# Designing a minibinder for adenine DNA glycosylase

The target is adenine DNA glycosylase from Enterobacterales.

Target sequence: MGQLPGKKPKQQIPVRNAWFLLLKNNDKVWLEQRPDAGLWGGLYCFPQFSDIESMELWLEARGMSARNLEQQIAFRHTFSHFHLDIVPMLLDPLPATSCMDEGPGLWYNLSQPQSVGLATPVERLLHQLK

Starting binder: HEQTIAELMAEIDQLLREDPSEHARQIARYQVNSGMEKYDKLKAEGASEEQAQAKLRRYLRKGIRMLKNLKAKKAAAAQ

Folding the sequences together gives this model.
């Protein structure tokens, strides 16, 4: 007869992974405004990918090679319903062939920050890039 | 000669012995895991063993390059 009470299982919230693309050109970094619906709606964030290959394709479509991507220290951001493990990938400097003409984005100035809405993990990474 | 998966993993292990920092361990972990996941996905989609191994080798080589670049940056910062 088992005499140990069952240890109450620790409820684990799901873990999701995200690859953040940090495009740096001198003291500016590329941010894109999130759609109003969804996580961080309306805030500016780095381009996000579910896998590295998708990030590489995105770069190549814009005249950039993934060969110089450098993985930064990953960290976890916790929401009430899930953890997000963020793996930042830095491309610095940008190649002269890059083209950033599309989408709702801006070059955020690290030296003279614009007043835009930023998600907390984005603020953390912008501080580290200074 | 193209390096085998075993040779590439041994090179990663050696680079981690030379730099046991959290950053280096994360590079190895994330690049190896990404390569293994892609290998598994390709095999599940019907790719040949040769195609799946070629993809994994590319991820391992990316990890090695990133580890060597980290080492070079640390050496330059120490000057």
């Amino acid at each position: 007869m088992g005499q140990l009470p069952g240890k109450k299982p620790k409820q684990q919230i799901p873990v999701r992974n995200a690859w953040f693309l940090l495009l740096k050109n001198n003291d500016k970094v590329w941010l894109e405004q999130r759609p109003d619906a969804g996580l961080w709606g309306g805030l500016y964030c780095f381009p996000q990918f579910s896998d590295i290959e998708s990030m590489e394709l995105w770069l190549e479509a814009r005249g950039m090679s993934a060969r110089n991507l450098e993985q930064q220290i990953a960290f976890r951001h916790t929401f009430s319903h899930f953890h997000l493990d963020i793996v930042p990938m830095l491309l610095d400097p940008l190649p002269a062939t890059s083209c950033m003409d599309e989408g709702p984005g801006l070059w955020y100035n690290l030296s003279q920050p614009q007043s835009v809405g930023l998600a907390t993990p984005v603020e953390r990474l912008l501080h580290q890039l200074k | 000669h193209e390096q085998t998966i075993a040779e590439l993993m041994a090179e990663i292990d050696q680079l981690l012995r030379e730099d046991p920092s959290e950053h280096a361990r994360q590079i190895a972990r994330y690049q190896v895991n990404s390569g293994m996941e892609k290998y598994d996905k390709l095999k599940a989609e019907g790719a040949s063993e040769e195609q799946a191994q070629a993809k994994l080798r590319r991820y391992l080589r990316k990890g090695i390059r990133m580890l060597k670049n980290l080492k070079a940056k640390k050496a330059a910062a120490a000057q």

All structures and outcomes here are computed predictions, not laboratory measurements.

## 1. His23 to Glu

How does affinity compare if binder His23 becomes Glu?

Prediction: Much lower than the reference, the best design so far. His23 hydrogen-bonds to the target's Gln71 backbone and rests against Gln72 and Ile73. With Glu, the binder cannot be placed reliably. Only improvements are carried forward, so the starting design stays.

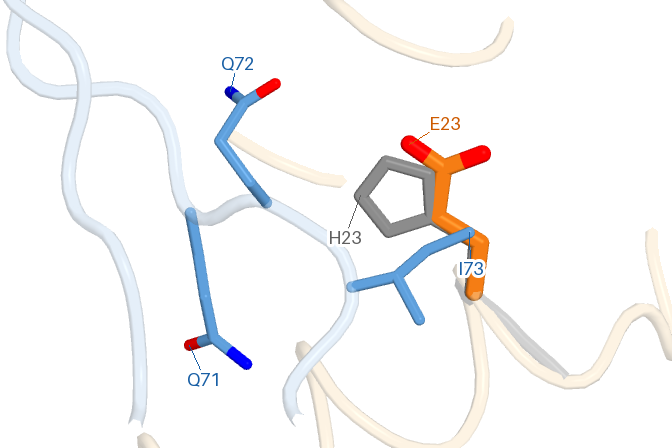
His23 to Glu overlaid on the reference pose, with the old side chain gray, the new orange, and target Gln71, Gln72 and Ile73 blue. In every panel, a dashed line is a polar contact in that particular model; only those that persist from model to model count as bonds in the text.

## 2. Gln26 to Ser, Lys38 to Tyr

Is binding tighter, looser or the same with this pair?

Prediction: About the same. Ser26 keeps hydrogen bonds to target Gln71 and Ala74 but gives up Gln26's packing. Tyr38 trades a salt bridge with target Glu53 for packing and hydrogen bonds around Asp51 and Glu53. Gains and losses may cancel.

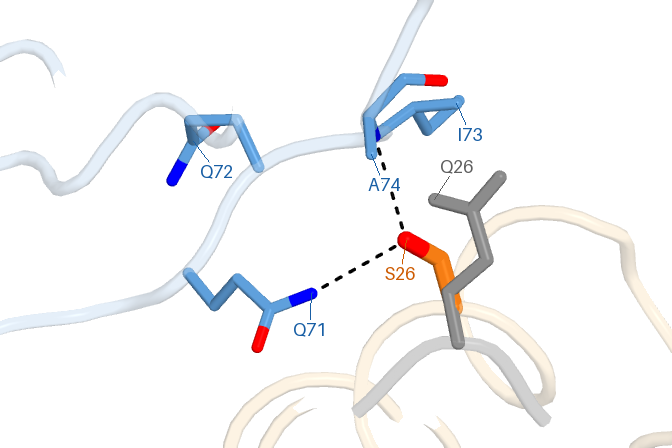
Gln26 to Ser beside target Gln71, Ile73 and Ala74.

## 3. Gln26 to Trp, Ile27 to Val, Tyr59 to Ser

Do these changes push affinity up or down?

Prediction: Sharply down. In the reference, Gln26 and Ile27 lie along the target's Gln71 to Ala74 loop, while Tyr59 only grazes the surface. No dependable complex emerges. Bulky Trp may crowd the loop, but its effect is not isolated.

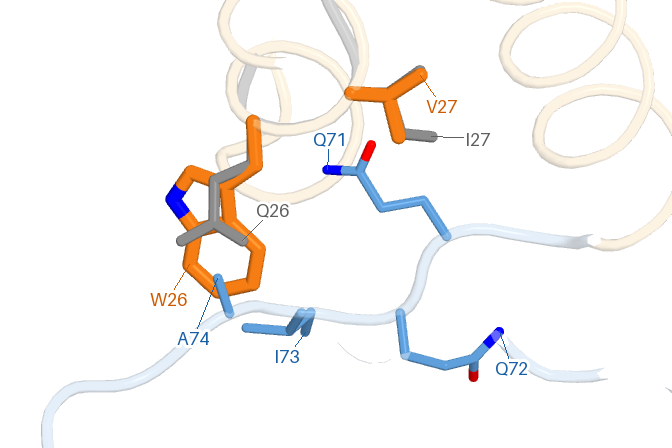
Gln26 to Trp and Ile27 to Val, overlaid on the reference pose near target Gln71 through Ala74.

## 4. Gln31 to His, Tyr59 to Trp

Is this combination favourable or unfavourable for binding?

Prediction: Strongly unfavourable. His31 loses the hydrogen bond to target Gln71. Trp59 settles against target Ile52 and Glu53, while binder Tyr30 leaves target Ala74 and Val87 for Ile52. The new packing apparently cannot repay those losses.

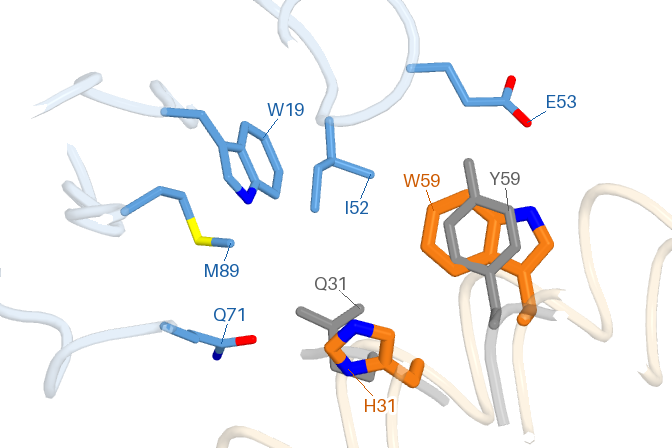
Gln31 to His and Tyr59 to Trp near target Ile52, Glu53 and Gln71.

## 5. His23 to Leu, Gln26 to Thr, Lys62 to His

How would affinity compare with all three changes?

Prediction: Far below the reference. The original residues hydrogen-bond to the target backbone at Gln71 and Ala74 and form a salt bridge with its Glu56. Disturbing these polar links together may be why the variant finds no convincing placement.

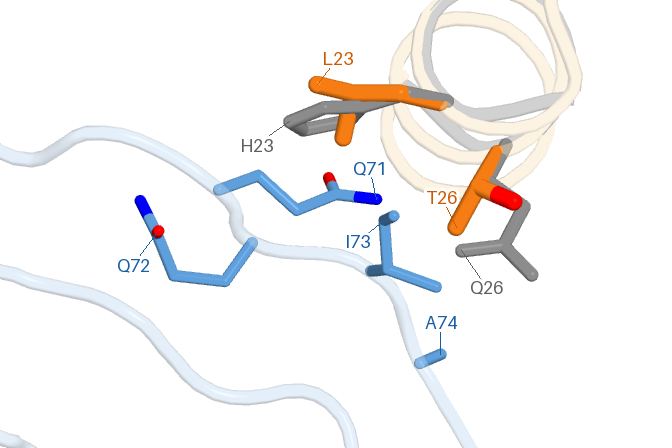
His23 to Leu and Gln26 to Thr, overlaid on the reference pose near target Gln71 through Ala74.

## 6. Ile27 to Gly

What is the verdict on Gly here: tighter, looser or the same?

Prediction: Much looser. Ile27 leans on target Gln71, and without it the binding arrangement becomes uncertain. Gly removes the side chain and tends to destabilise helices, so either effect could contribute.

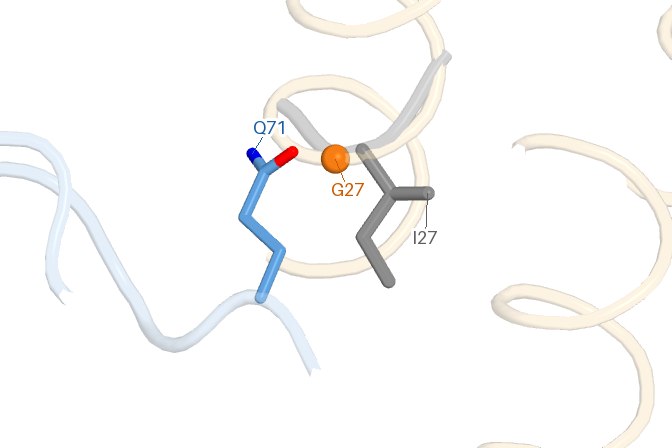
Ile27 to Gly, overlaid on the reference pose beside target Gln71.

## 7. Tyr30 to Met, Gln31 to Tyr

Which way does this pair move affinity?

Prediction: Up. Met30 retains packing against target Trp19 and Val87. Tyr31 keeps the hydrogen bond to target Gln71 and adds contact with Ile52, plausibly because it offers both a hydroxyl and a nonpolar ring. Binder Tyr59 and Met66 also gain packing, though Lys38 loses its salt bridge. Both changes enter the reference.

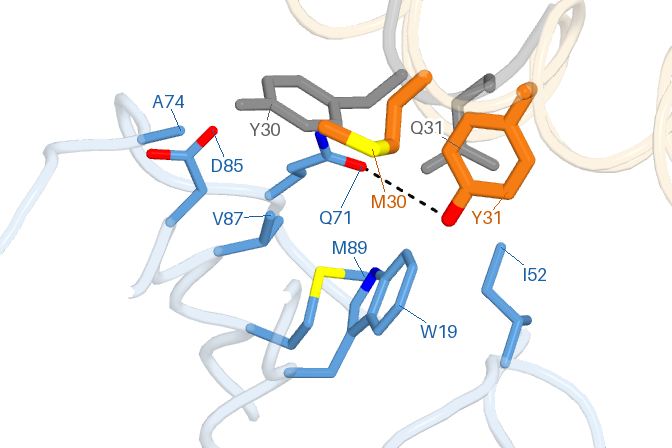
Tyr30 to Met and Gln31 to Tyr among target Trp19, Ile52, Gln71 and Val87.

## 8. Gln26 to Asn, Tyr31 to Phe, Asn69 to Gln

Are these conservative changes favourable or unfavourable?

Prediction: Very unfavourable. The binder shifts, and none of the new residues holds a lasting contact. Hydrogen bonds from all three positions vanish, as does Met30's packing against target Trp19. Side-chain length and a single hydroxyl may matter even among similar residues.

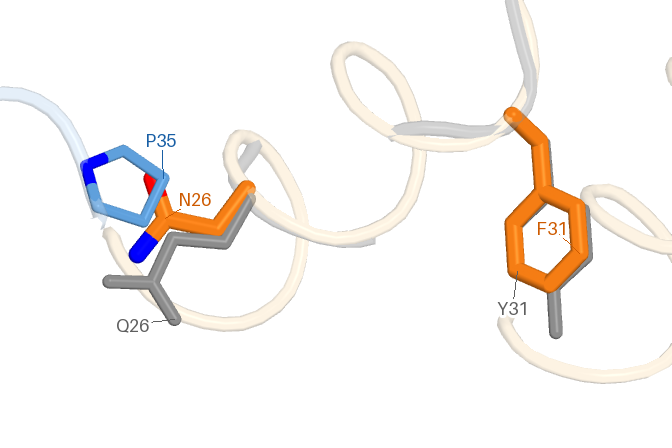
Gln26 to Asn and Tyr31 to Phe near target Pro35, with the old binder overlaid on the new pose.

## 9. Gln26 to His, Tyr31 to Trp, Lys62 to Leu

How does this variant's affinity compare with the reference?

Prediction: Roughly unchanged. Trp31 preserves the hydrogen bond to target Gln71 and covers Trp19 and Ile52. His26 touches target Ala74 without the former hydrogen bond. Leu62 swaps a salt bridge with target Glu56 for packing against Ile52, while binder Arg58 takes up that bridge, perhaps compensating.

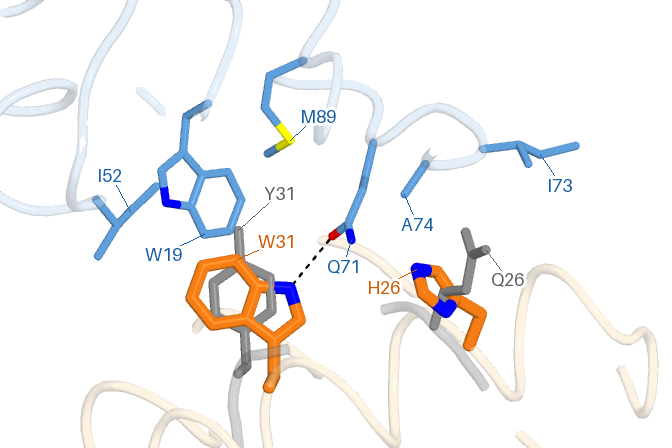
Gln26 to His and Tyr31 to Trp near target Trp19, Ile52, Gln71 and Ala74.

## 10. His23 to Asn, Tyr31 to Gln, Lys62 to Leu

Tighter, looser or the same with this trio?

Prediction: Far looser. The replaced residues engage the target's Gln71 loop, Ile52 and Glu56, and no trustworthy pose remains. Leu62 is tolerated in variant 9, which casts suspicion on the other changes without settling the matter.

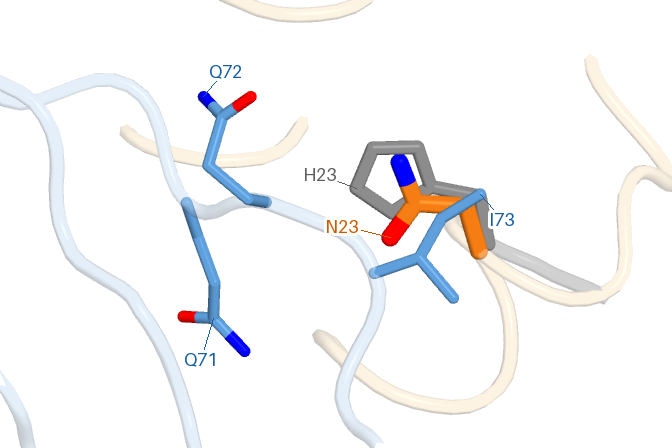
His23 to Asn, overlaid on the reference pose near target Gln71, Gln72 and Ile73.

## 11. His23 to Glu

With Met30 and Tyr31 present, does Glu23 send affinity up or down?

Prediction: Steeply down. Glu23 still touches target Ile73 but loses His23's contact with Gln72 and its bond to the Gln71 backbone. Binder Tyr31 also loses its hydrogen bond to target Gln71, suggesting a poorer hold on this loop.

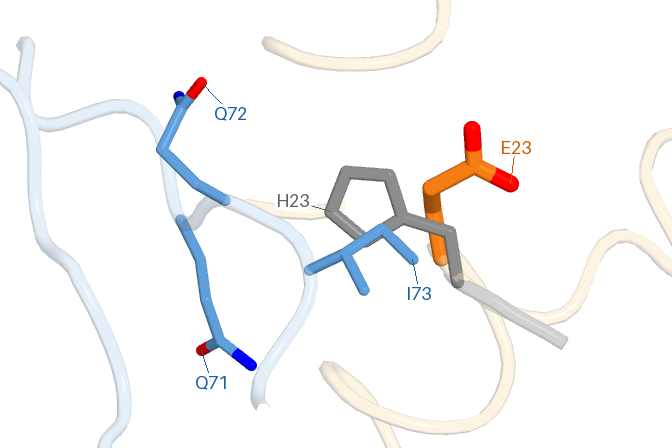
His23 to Glu beside target Gln71, Gln72 and Ile73.

## 12. Tyr31 to His, Arg65 to Tyr

Do these changes favour or disfavour binding?

Prediction: They strongly disfavour it. Tyr65 removes a positive charge next to target Arg67 and bonds to its backbone. However, the smaller His31 only brushes target Ile52 and Gln71, and binder Asn69 loses its hydrogen bonds to the target backbone. The losses seem to dominate.

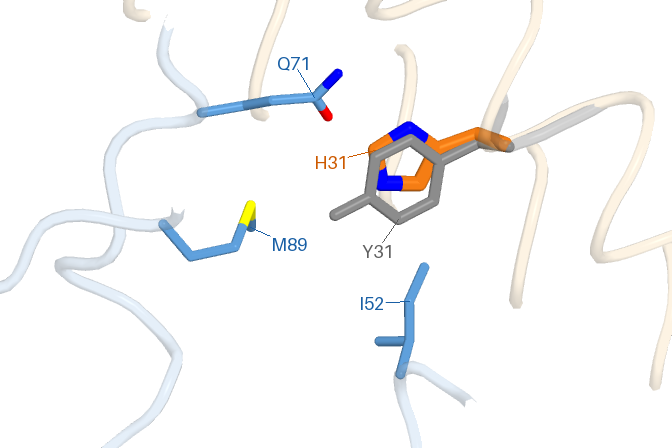
Tyr31 to His near target Ile52, Gln71 and Met89.

## 13. Lys62 to Glu

Imagine only this charge reversed: how would affinity compare?

Prediction: Much lower. Lys62 forms a salt bridge with target Glu56, whereas Glu62 makes no stable contact, probably because the acids repel. Binder Met30, Tyr31 and Tyr59 lose contacts too.

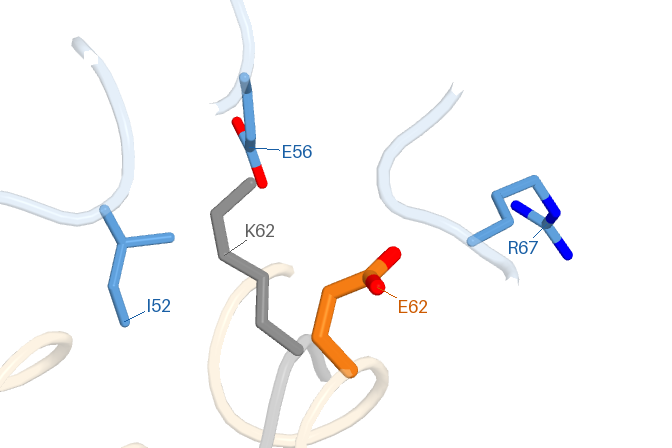
Lys62 to Glu near target Ile52, Glu56 and Arg67.

## 14. Gln26 to Met

Does Met make binding tighter, looser or no different?

Prediction: Much looser. Met26 cannot make Gln's side-chain hydrogen bonds, and instead lies across target Ala74, Phe75, Arg76 and Asp85. The binder shifts, His23 and Tyr31 lose their bonds to target Gln71, and binder Arg29 approaches the like-charged target Arg76. Broader packing is apparently not enough.

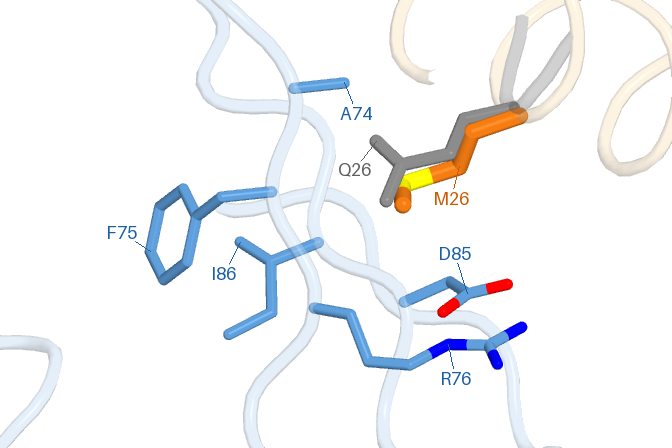
Gln26 to Met near target Ala74, Phe75, Arg76 and Asp85, with the old binder overlaid on the new pose.

## 15. Gln26 to Ile, Ser34 to Asn, Ala52 to Arg

Does affinity go up or down with these three?

Prediction: Up. The binder shifts, with Ile26 against target Ala74, Phe75 and Asp85, and His23 bonding to the backbone of target Ala74 instead of Gln71. Where Ser34 hardly reached the target, Asn34 meets its Trp19 and hydrogen-bonds to Asp51 and the Ile52 backbone. Binder Arg52 makes no lasting contact.

Asn34 may secure a shift resembling that of variant 14, though no change is tested alone. All three join the reference.

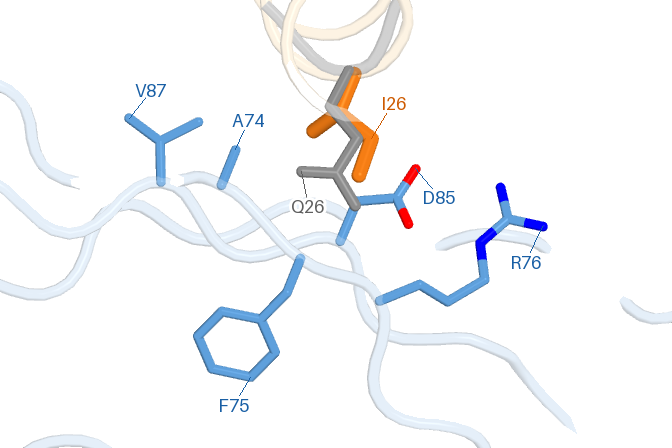
Gln26 to Ile near target Ala74, Phe75 and Asp85, with the old binder overlaid on the new pose.

## 16. His23 to Glu

In the shifted pose, is Glu23 favourable or unfavourable?

Prediction: Favourable. Like His23, it rests against target Ile73 and Ala74 and bonds to the Ala74 backbone, so its own contacts do not explain the gain. Elsewhere, Ile26 reaches target Arg76, Ile27 moves to target Ala74, and Met66's backbone bonds to target Gln71.

A change that was costly in variants 1 and 11 now enters the reference, perhaps because His23 no longer holds the target's Gln71 backbone.

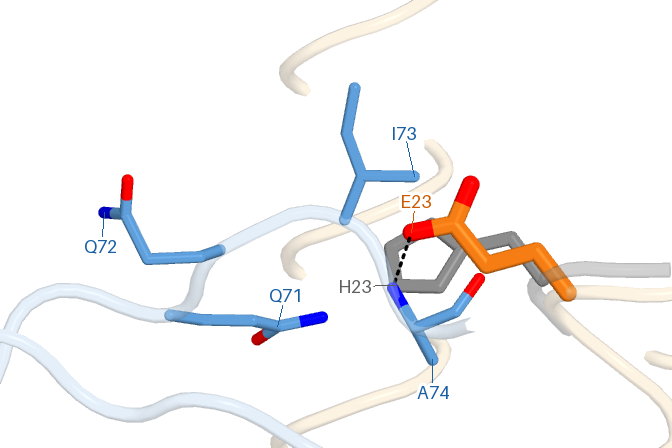
His23 to Glu beside target Gln71, Ile73 and Ala74.

## 17. Ile27 to Pro, Met30 to Asn, Tyr31 to His

How would this variant compare in affinity?

Prediction: Far lower. In the reference, Ile27 touches target Ala74, Met30 spans the target strands around Trp19 and Val87, and Tyr31 covers target Trp19 and Ile52. The variant has no reliable placement. Pro may distort the helix, while Asn and His offer less nonpolar surface.

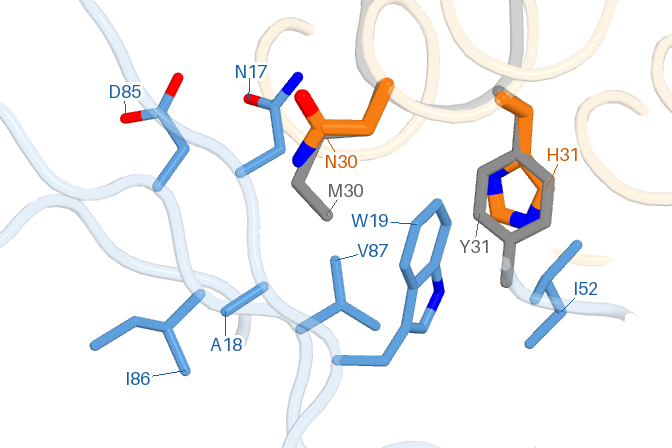
Met30 to Asn and Tyr31 to His, overlaid on the reference pose near target Trp19, Ile52 and Val87.

## 18. Tyr31 to Arg

Tighter, looser or the same with Arg?

Prediction: Far looser. Arg31 still touches target Trp19 and gains a salt bridge with Glu53, but loses Tyr's hydrogen bond to Trp19 and its packing against Ile52. Binder Glu23, Ile27 and Met30 also shed contacts. Charge seems a poor substitute for the ring.

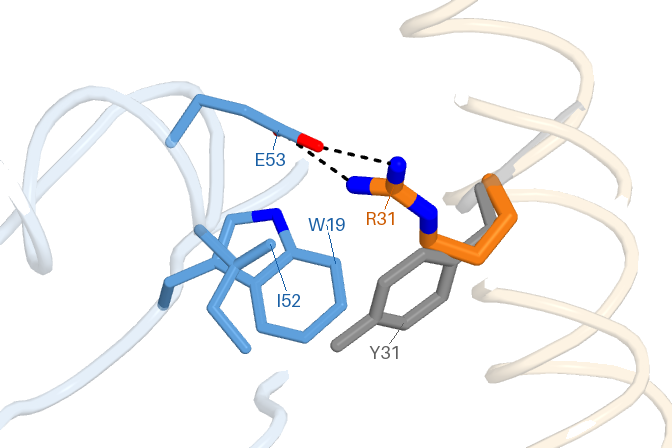
Tyr31 to Arg near target Trp19, Ile52 and Glu53.

## 19. Lys38 to Arg

Does this change move affinity up or down?

Prediction: Neither, it seems. Lys38 forms a salt bridge with target Asp51, while Arg38 has no persistent partner, suggesting that this bridge contributes little. The reference keeps Lys38.

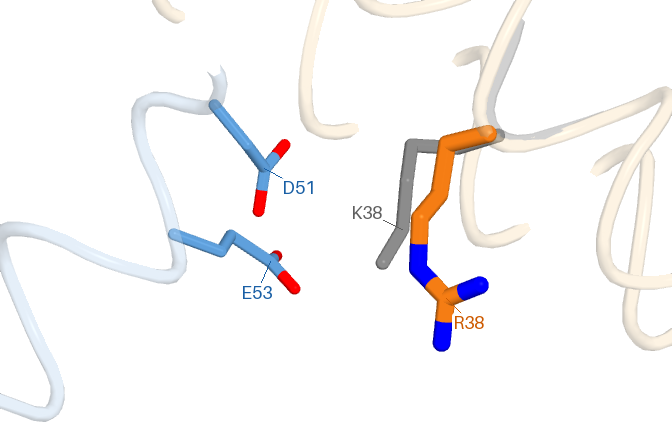
Lys38 to Arg near target Asp51 and Glu53.

## What this target wants from a binder

The best design is variant 16, predicted to bind far better than the start. It carries His23 to Glu, Gln26 to Ile, Tyr30 to Met, Gln31 to Tyr, Ser34 to Asn and Ala52 to Arg.

Final binder: HEQTIAELMAEIDQLLREDPSEEARIIARMYVNNGMEKYDKLKAEGASEEQRQAKLRRYLRKGIRMLKNLKAKKAAAAQ

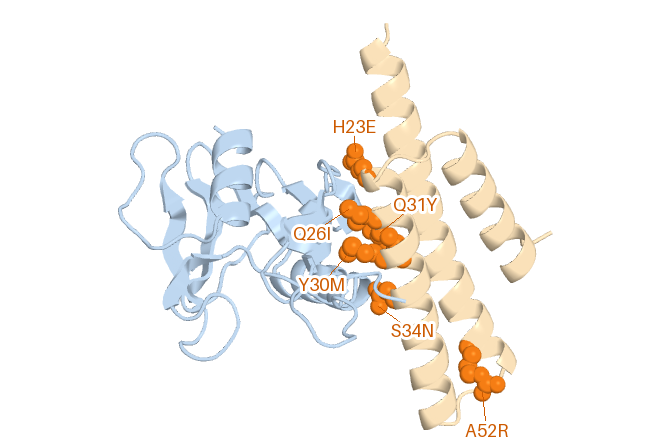
The final complex, with the target pale blue, the binder pale orange and changed side chains as orange spheres.

The predictions favour a largely nonpolar centre on the binder's second helix: Ile26 and Ile27 by target Ala74, Met30 across the strands bearing target Trp19 and Val87, and a large, hydrogen-bonding aromatic at position 31. Polar residues flank it, with Asn34 reaching target Asp51 and Glu23 favoured only in the shifted pose. On the third helix, Lys55, Arg58 and Lys62 complement target Glu53 and Glu56, while binder Tyr59 and Met66 add packing.

They argue against Gly and probably Pro at binder position 27, Arg and probably His at 31, and an acid at 62. Extra contacts do not guarantee a predicted gain, and a change is best judged again whenever the pose moves.